The target is bL21, a protein of the large subunit of the bacterial ribosome. The site is made mostly of β-strands, with neighboring loops and a short helical stretch, and the binder is a nanobody.

Target sequence: MYAVIETGGKQYRVSPGDTIVVETLAGDAGAAVEFDKVLAIGKDDGELVVGKDVAGAKVKGSIKGHDRAPKILVFKFKRKKQYKKTIGHRQNQTSVTIAEILA

Starting nanobody: QVQLQESGGGLVQAGGSLRLSCAVSGSSSLPDLMGWYRQAPGKQREFVASIFSGGITDYRDSVKGRFTISRDNAKNTVYLQMNSLKPEDTAVYYCNAVDYSSSSAADSDKYWGQGTQVTVSS

Predicted structure:
Amino acid sequence: MYAVIETGGKQYRVSPGDTIVVETLAGDAGAAVEFDKVLAIGKDDGELVVGKDVAGAKVKGSIKGHDRAPKILVFKFKRKKQYKKTIGHRQNQTSVTIAEILA
Amino acid sequence: QVQLQESGGGLVQAGGSLRLSCAVSGSSSLPDLMGWYRQAPGKQREFVASIFSGGITDYRDSVKGRFTISRDNAKNTVYLQMNSLKPEDTAVYYCNAVDYSSSSAADSDKYWGQGTQVTVSS
Repeated sequence: MYAVIETGGKQYRVSPGDTIVVETLAGDAGAAVEFDKVLAIGKDDGELVVGKDVAGAKVKGSIKGHDRAPKILVFKFKRKKQYKKTIGHRQNQTSVTIAEILA
Repeated sequence: QVQLQESGGGLVQAGGSLRLSCAVSGSSSLPDLMGWYRQAPGKQREFVASIFSGGITDYRDSVKGRFTISRDNAKNTVYLQMNSLKPEDTAVYYCNAVDYSSSSAADSDKYWGQGTQVTVSS
């Protein structure tokens, strides 16, 4: 059984035991988190539950930790010397371990 | 009103290929979730494949590796490429759309096409 959730404007396919990396969330490592925006549930019989049929579904997990994303060079059209900050850009992110899908 | 029109069905020999198309009208963009379902005579409609606006895809186990779903946002069209077809794939194939633009699953809208027949001969 898996779920497709949306958080931080991005979509994730998750199953119990998975670790996903999402936009930064509040809370210390071990803190409980809940994702309420569930878009679909894939059942073990091969069927997909979507739309109104997933209303009220939730995905529970816990924060594994927070980290900065790998260094990313900002690719802009302007490569001229007038661009002051050419050092890689890092974005904060949160690792979440998925515990259960509440359908 | 969103409307879905399937095309590309037909008769094909086992091992052959078909490409189904689902054209979406009545909307300026493809709905958030597009999918294909199929119904063989005397059976319930079953999930085949889905694709989300963010690119997540999923497939029924019996079609993994043979079928590929894709979307073309510029043409408002979803495709199902079906390779290595088997007689068991014989069914009417329906395009499905789910629009979550109202922000919750409770308020989502579902749309269905009229179906296209796929017949795989042995």

Residues are numbered sequentially along each chain, not by an antibody scheme. All structures and outcomes here are computed, so they are plausible but untested by experiment.

At the outset, the binder's CDR2 lies against target Tyr2, Val4, Gln11, Tyr12, Arg13, Leu39 and Ala40. Its framework meets target Glu47 and Leu48, while CDR1 and CDR3 converge on target Val50, with CDR3 continuing along Gly51 to Val54. Each variant is built on and compared with the reference, the best design so far.

## Variant 1: Y100S

Y100S, in CDR3, brings a large predicted loss. Binder Tyr100 rests against target Leu39 and Gly51 and hydrogen bonds to their backbones. With serine, the nanobody has no reliable placement on the target. Serine keeps a hydroxyl but lacks the ring's reach and surface, which probably leaves this patch uncovered.

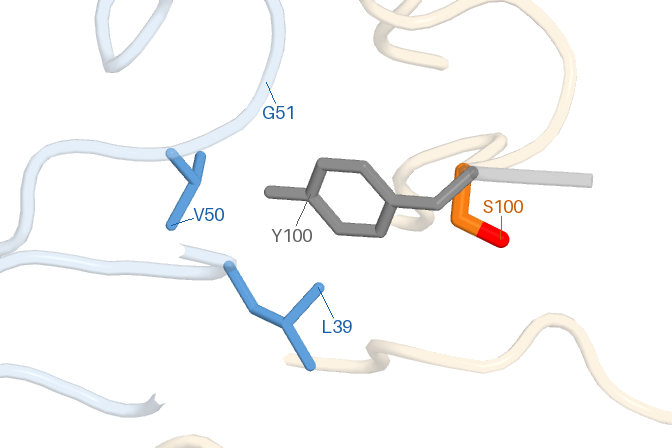
Y100S beside target Leu39, Val50 and Gly51, with the old side chain in gray, the new one in orange and target residues in blue. In every panel, a dashed line is a polar contact in that particular model; the discussion ignores those that don't recur across predictions.

## Variant 2: S53Y

With S53Y in CDR2, the nanobody is predicted to bind better, and this becomes the reference. Serine and tyrosine both only graze target Gln11, so the contacts do not explain the gain.

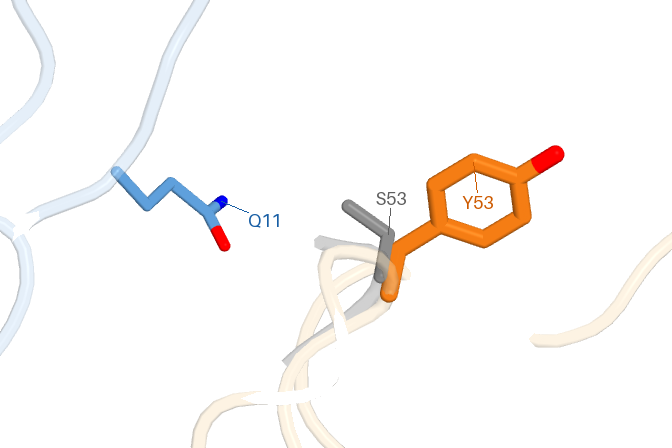
S53Y next to target Gln11.

## Variant 3: V98L

Predicted affinity is much lower with V98L in CDR3. Leucine still lies against target Val50, as valine does, and binder Tyr53 gains contacts with target Glu6 and Gln11. However, binder Tyr100 loses its hold on target Gly51, and binder Ala105 leaves target Val54. The longer side chain may push CDR3 out of position, so Val98 stays.

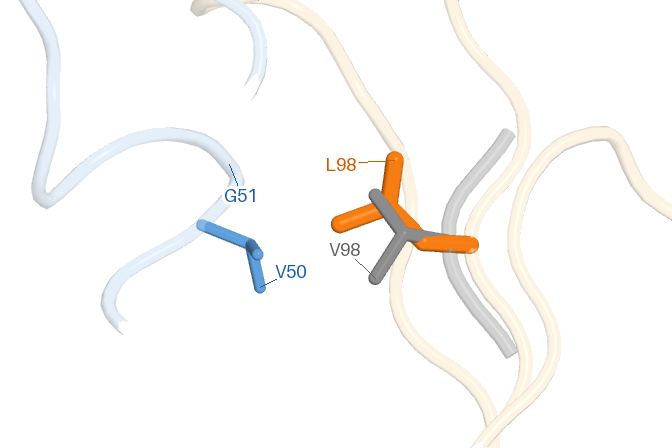
V98L with target Val50 and Gly51.

## Variant 4: F52I

F52I, in CDR2, makes a far poorer predicted binder. Binder Phe52 spans target Val4, Gln11, Leu39 and Ala40, a largely nonpolar patch. With isoleucine, no convincing complex emerges. Hydrophobicity alone seems insufficient: a shorter, branched side chain probably cannot fill the space of the flat ring.

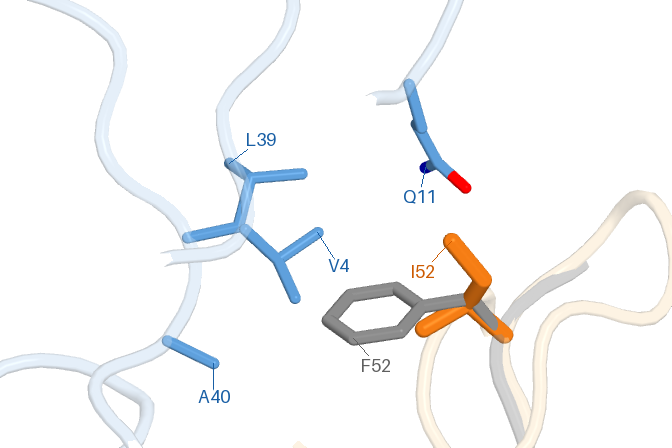
F52I laid onto the earlier design's pose, with target Val4, Gln11, Leu39 and Ala40.

## Variant 5: Y100E

The Y100E variant is predicted to bind much worse. Tyrosine's contacts with target Leu39 and Gly51 give way to an uncertain pose. Glutamate reaches farther than serine, but it would put a charge against a leucine and backbone carbonyls, and it too lacks a ring.

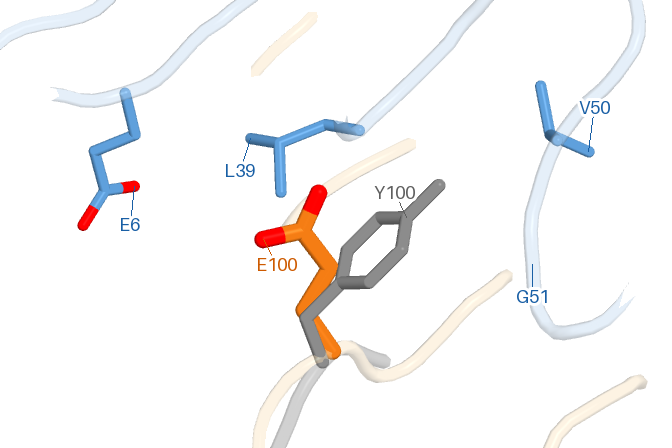
Y100E overlaid on the earlier pose, near target Glu6, Leu39, Val50 and Gly51.

## Variant 6: S101Y

S101Y, in CDR3, gives a predicted gain and joins S53Y in the reference. Neither side chain keeps steady contact with the target. Nearby, binder Ser103 settles against target Lys37, while binder Ala105, Ser108 and Lys110 lose contacts with target Lys52, Gly51 and Val50, respectively. The tyrosine may act through loop shape, but the contacts give no clear reason for the gain.

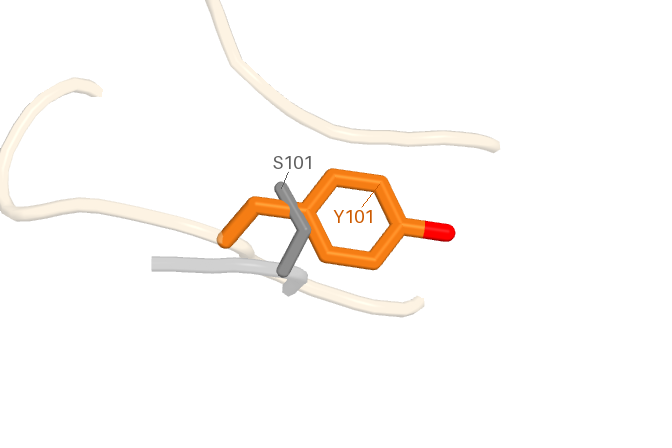
S101Y, with no target residue close enough to be drawn.

## Variant 7: Y53G + Y100M + A105L + K110H

Y53G + Y100M + A105L + K110H produces a large predicted loss, and the binding mode is unresolved. The set removes the ring at binder position 100, enlarges the alanine touching target Val54, and replaces the lysine that forms a salt bridge with target Asp53. It also discards the helpful Tyr53. Any of these could contribute.

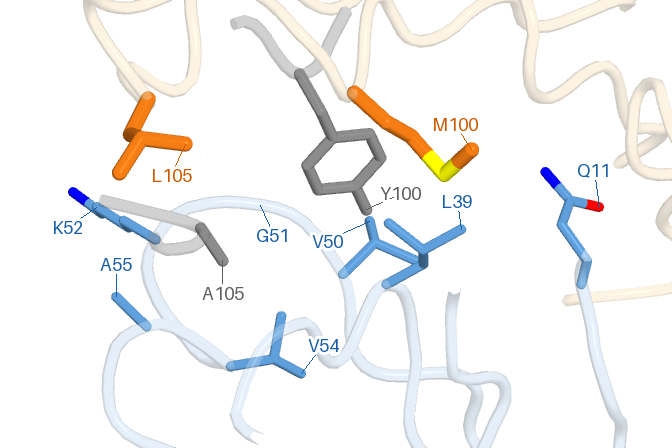
Y100M and A105L, with target residues including Leu39, Gly51 and Val54.

## Variant 8: L33F + F52M + D58W + Y100F

For L33F + F52M + D58W + Y100F, predicted affinity is far lower, with no dependable pose. In the reference, binder Leu33 touches target Val50, and binder Asp58 hydrogen bonds to target Tyr2 and pairs with Arg13. Tryptophan adds considerable bulk at 58, and methionine removes the ring at 52. The latter echoes F52I, although this variant cannot separate the four mutations.

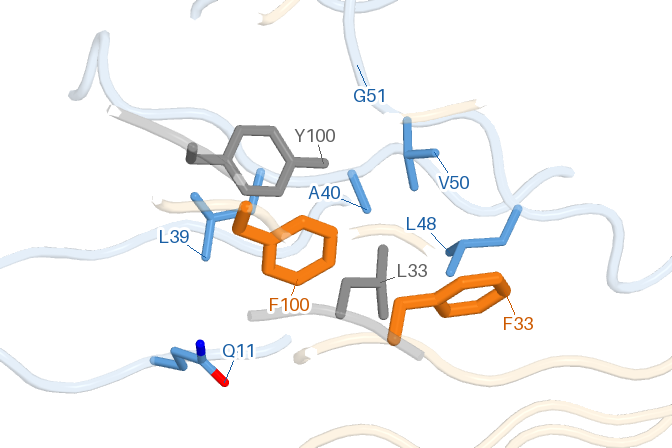
Y100F and L33F, with target residues including Leu39, Leu48, Val50 and Gly51.

## Variant 9: F52W + T57Y + V98N + S103D

F52W + T57Y + V98N + S103D is a much poorer predicted binder, and its position on the target is uncertain. Tryptophan may be too large for the patch around target Val4, and asparagine puts a polar group against target Val50. Also replaced are binder Thr57, which has a backbone hydrogen bond with target Arg13, and Ser103, beside target Lys37. No single cause can be assigned.

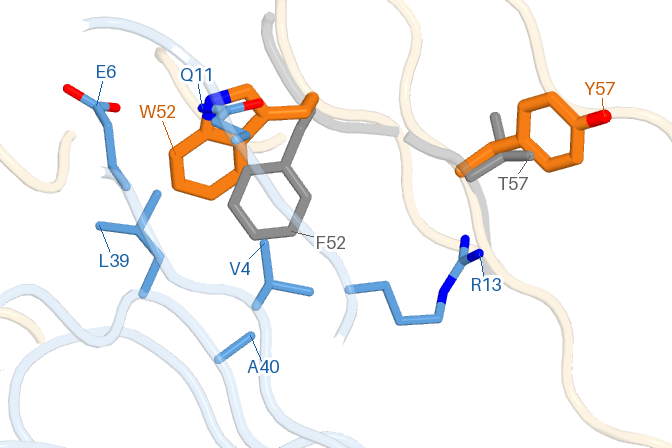
F52W and T57Y on the earlier design's pose, with target residues including Val4, Gln11, Arg13 and Leu39.

## Variant 10: S50L + T57E + D58K + Y100A

A large predicted loss follows from S50L + T57E + D58K + Y100A, which finds no well-defined pose. Lysine at 58 would face target Arg13 with a like charge, and leucine adds bulk where binder Ser50 just brushes target Leu48. Alanine strips the ring from position 100, which may suffice, given the single mutations there.

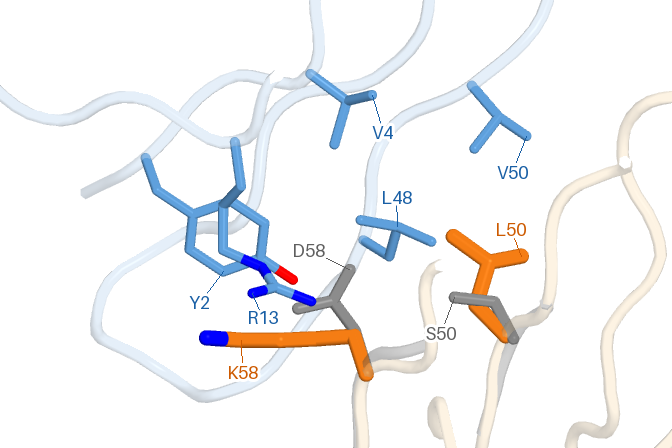
D58K and S50L superimposed on the earlier pose, with target Tyr2, Val4, Arg13, Leu48 and Val50.

## Variant 11: G54L + S103L + A105I + A106P

With G54L + S103L + A105I + A106P, the nanobody is predicted to bind far worse and cannot be placed with confidence. Binder Gly54 makes a backbone hydrogen bond with target Gln11, which leucine might disturb. The other mutations enlarge or stiffen small CDR3 residues near target Lys37, Lys52 and Val54. Crowding is plausible, but its source is not isolated.

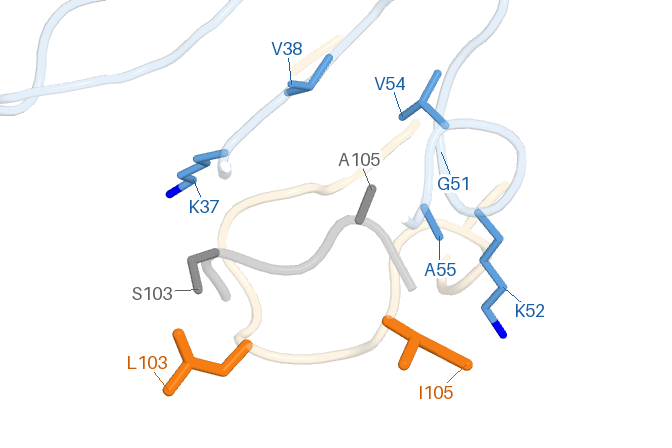
S103L and A105I laid onto the earlier pose, with target residues including Lys37, Lys52 and Val54.

## Variant 12: L33F + D58I + Y100F + S103M

L33F + D58I + Y100F + S103M is a better predicted binder and becomes the reference. Binder Phe33, in CDR1, reaches target Leu48 as well as Val50. Binder Phe100 gives up tyrosine's hydrogen bonds but retains contact with target Leu39 and Gly51 and adds Val50. Binder Ile58 stays against target Tyr2 without aspartate's hydrogen bond or salt bridge, and Met103 has no lasting contact.

Elsewhere, binder Tyr37 and Asp109 gain hydrogen bonds to the backbones of target Leu48 and Lys52, while contacts from binder Phe52 to Gln11, Thr57 to Arg13 and Ala105 to Val54 disappear. Broader nonpolar packing may outweigh the losses, though credit belongs to the set. Since L33F and Y100F are tolerated here, suspicion in variant 8 shifts toward F52M or D58W.

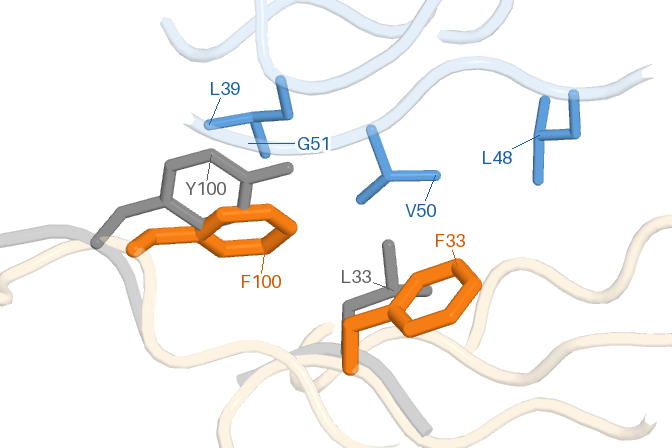
Y100F and L33F with target Leu39, Leu48, Val50 and Gly51.

## Variant 13: F33L

Predicted affinity is lower with the reversion F33L. Leucine touches target Val50 but no longer reaches Leu48. Binder Tyr37 loses its hydrogen bond and Phe100 its contact with Val50, and new contacts from binder Ile58, Tyr101 and Lys110 do not compensate. This isolates a benefit of Phe33, probably from bridging two nonpolar side chains, and the ring is kept.

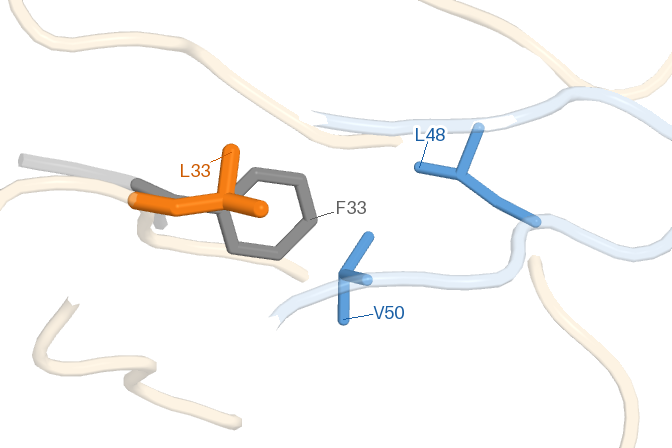
F33L beside target Leu48 and Val50.

## Variant 14: I58L

I58L, in CDR2, leaves predicted affinity about the same. Isoleucine touches only target Tyr2, whereas leucine also reaches Val4, Arg13 and Leu48. The hydrogen bond from binder Tyr37 to the Leu48 backbone is lost. Wider contact brings no net benefit here, and the reference retains Ile58.

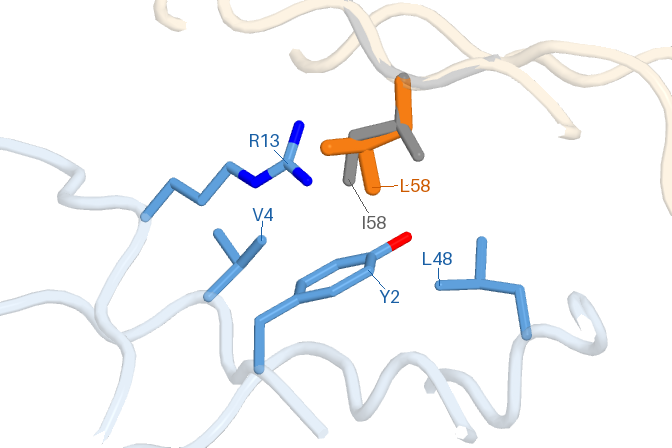
I58L with target Tyr2, Val4, Arg13 and Leu48.

## Variant 15: S50K + F100P + Y101P + S102G

S50K + F100P + Y101P + S102G causes a large predicted loss. Binder Pro100 and Gly102 make no steady contact, although Pro101 meets target Leu39 and Val54. Binder Lys50 lies against target Leu48 and Val50, while Phe33 leaves them for Leu39. Both rings thus lose their hold on Val50, perhaps because the prolines reshape CDR3 or the lysine intrudes on a nonpolar surface.

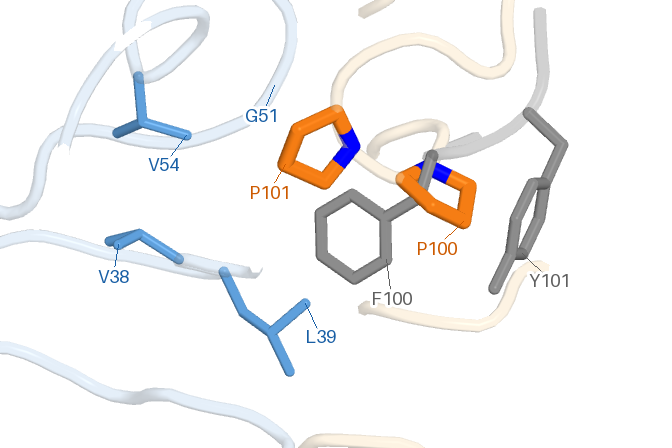
Y101P and F100P, with the old binder laid onto the new pose, near target Val38, Leu39, Gly51 and Val54.

## Variant 16: S50G

S50G, in CDR2, makes essentially no difference to predicted binding and is not carried forward. Serine only skims target Leu48, and glycine has no steady contact. Binder Ile58, Tyr101 and Lys110 gain contacts while Tyr37 and Phe47 each lose one. The serine side chain appears to contribute little.

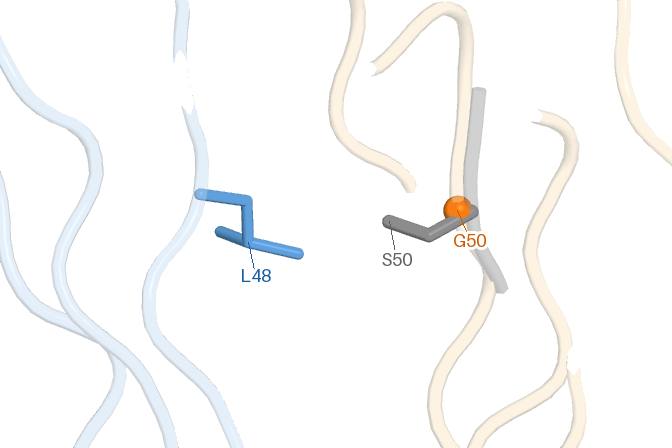
S50G next to target Leu48.

## The resulting design

The best design is variant 12, carrying L33F + S53Y + D58I + Y100F + S101Y + S103M. It has a confidently modelled interface and is predicted to bind far better than the starting nanobody.

Final sequence: QVQLQESGGGLVQAGGSLRLSCAVSGSSSLPDFMGWYRQAPGKQREFVASIFYGGITIYRDSVKGRFTISRDNAKNTVYLQMNSLKPEDTAVYYCNAVDFYSMSAADSDKYWGQGTQVTVSS

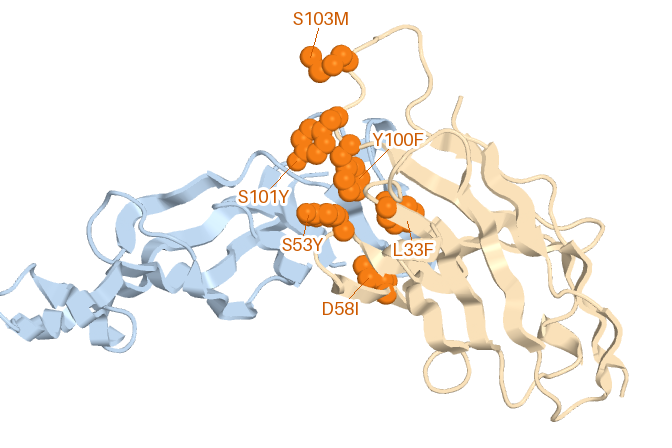
The whole final complex, with the target in pale blue, the binder in pale orange and side chains that differ from the start as orange spheres.

## What the target wants

The predictions favor aromatic cover over the target's nonpolar strand surface. That means binder Phe52 on target Val4, Leu39 and Ala40, Phe33 across Leu48 and Val50, and a ring at 100 against Leu39 and Gly51, where the hydroxyl appears dispensable. Beside target Val50, compact Val98 is preferred to leucine. At binder position 58, isoleucine and leucine serve about equally against target Tyr2, without a salt bridge to Arg13. Tyrosines at 53 and 101 are also favored, for reasons the contacts leave unclear.

Polar contacts surround this core in the final model, including salt bridges from binder Arg60 to target Glu47 and from binder Lys110 to target Asp53. Binder Tyr37, Phe47, Gly54, Ser104 and Asp109 add hydrogen bonds involving backbone atoms. None of these residues is tested alone.

The predictions argue against replacing the rings at 52 and 100 with nonaromatic side chains, or lengthening residue 98. Prolines in CDR3, lysine at 50 or 58, and tryptophan at 52 or 58 also warrant caution, though they appear only in combinations.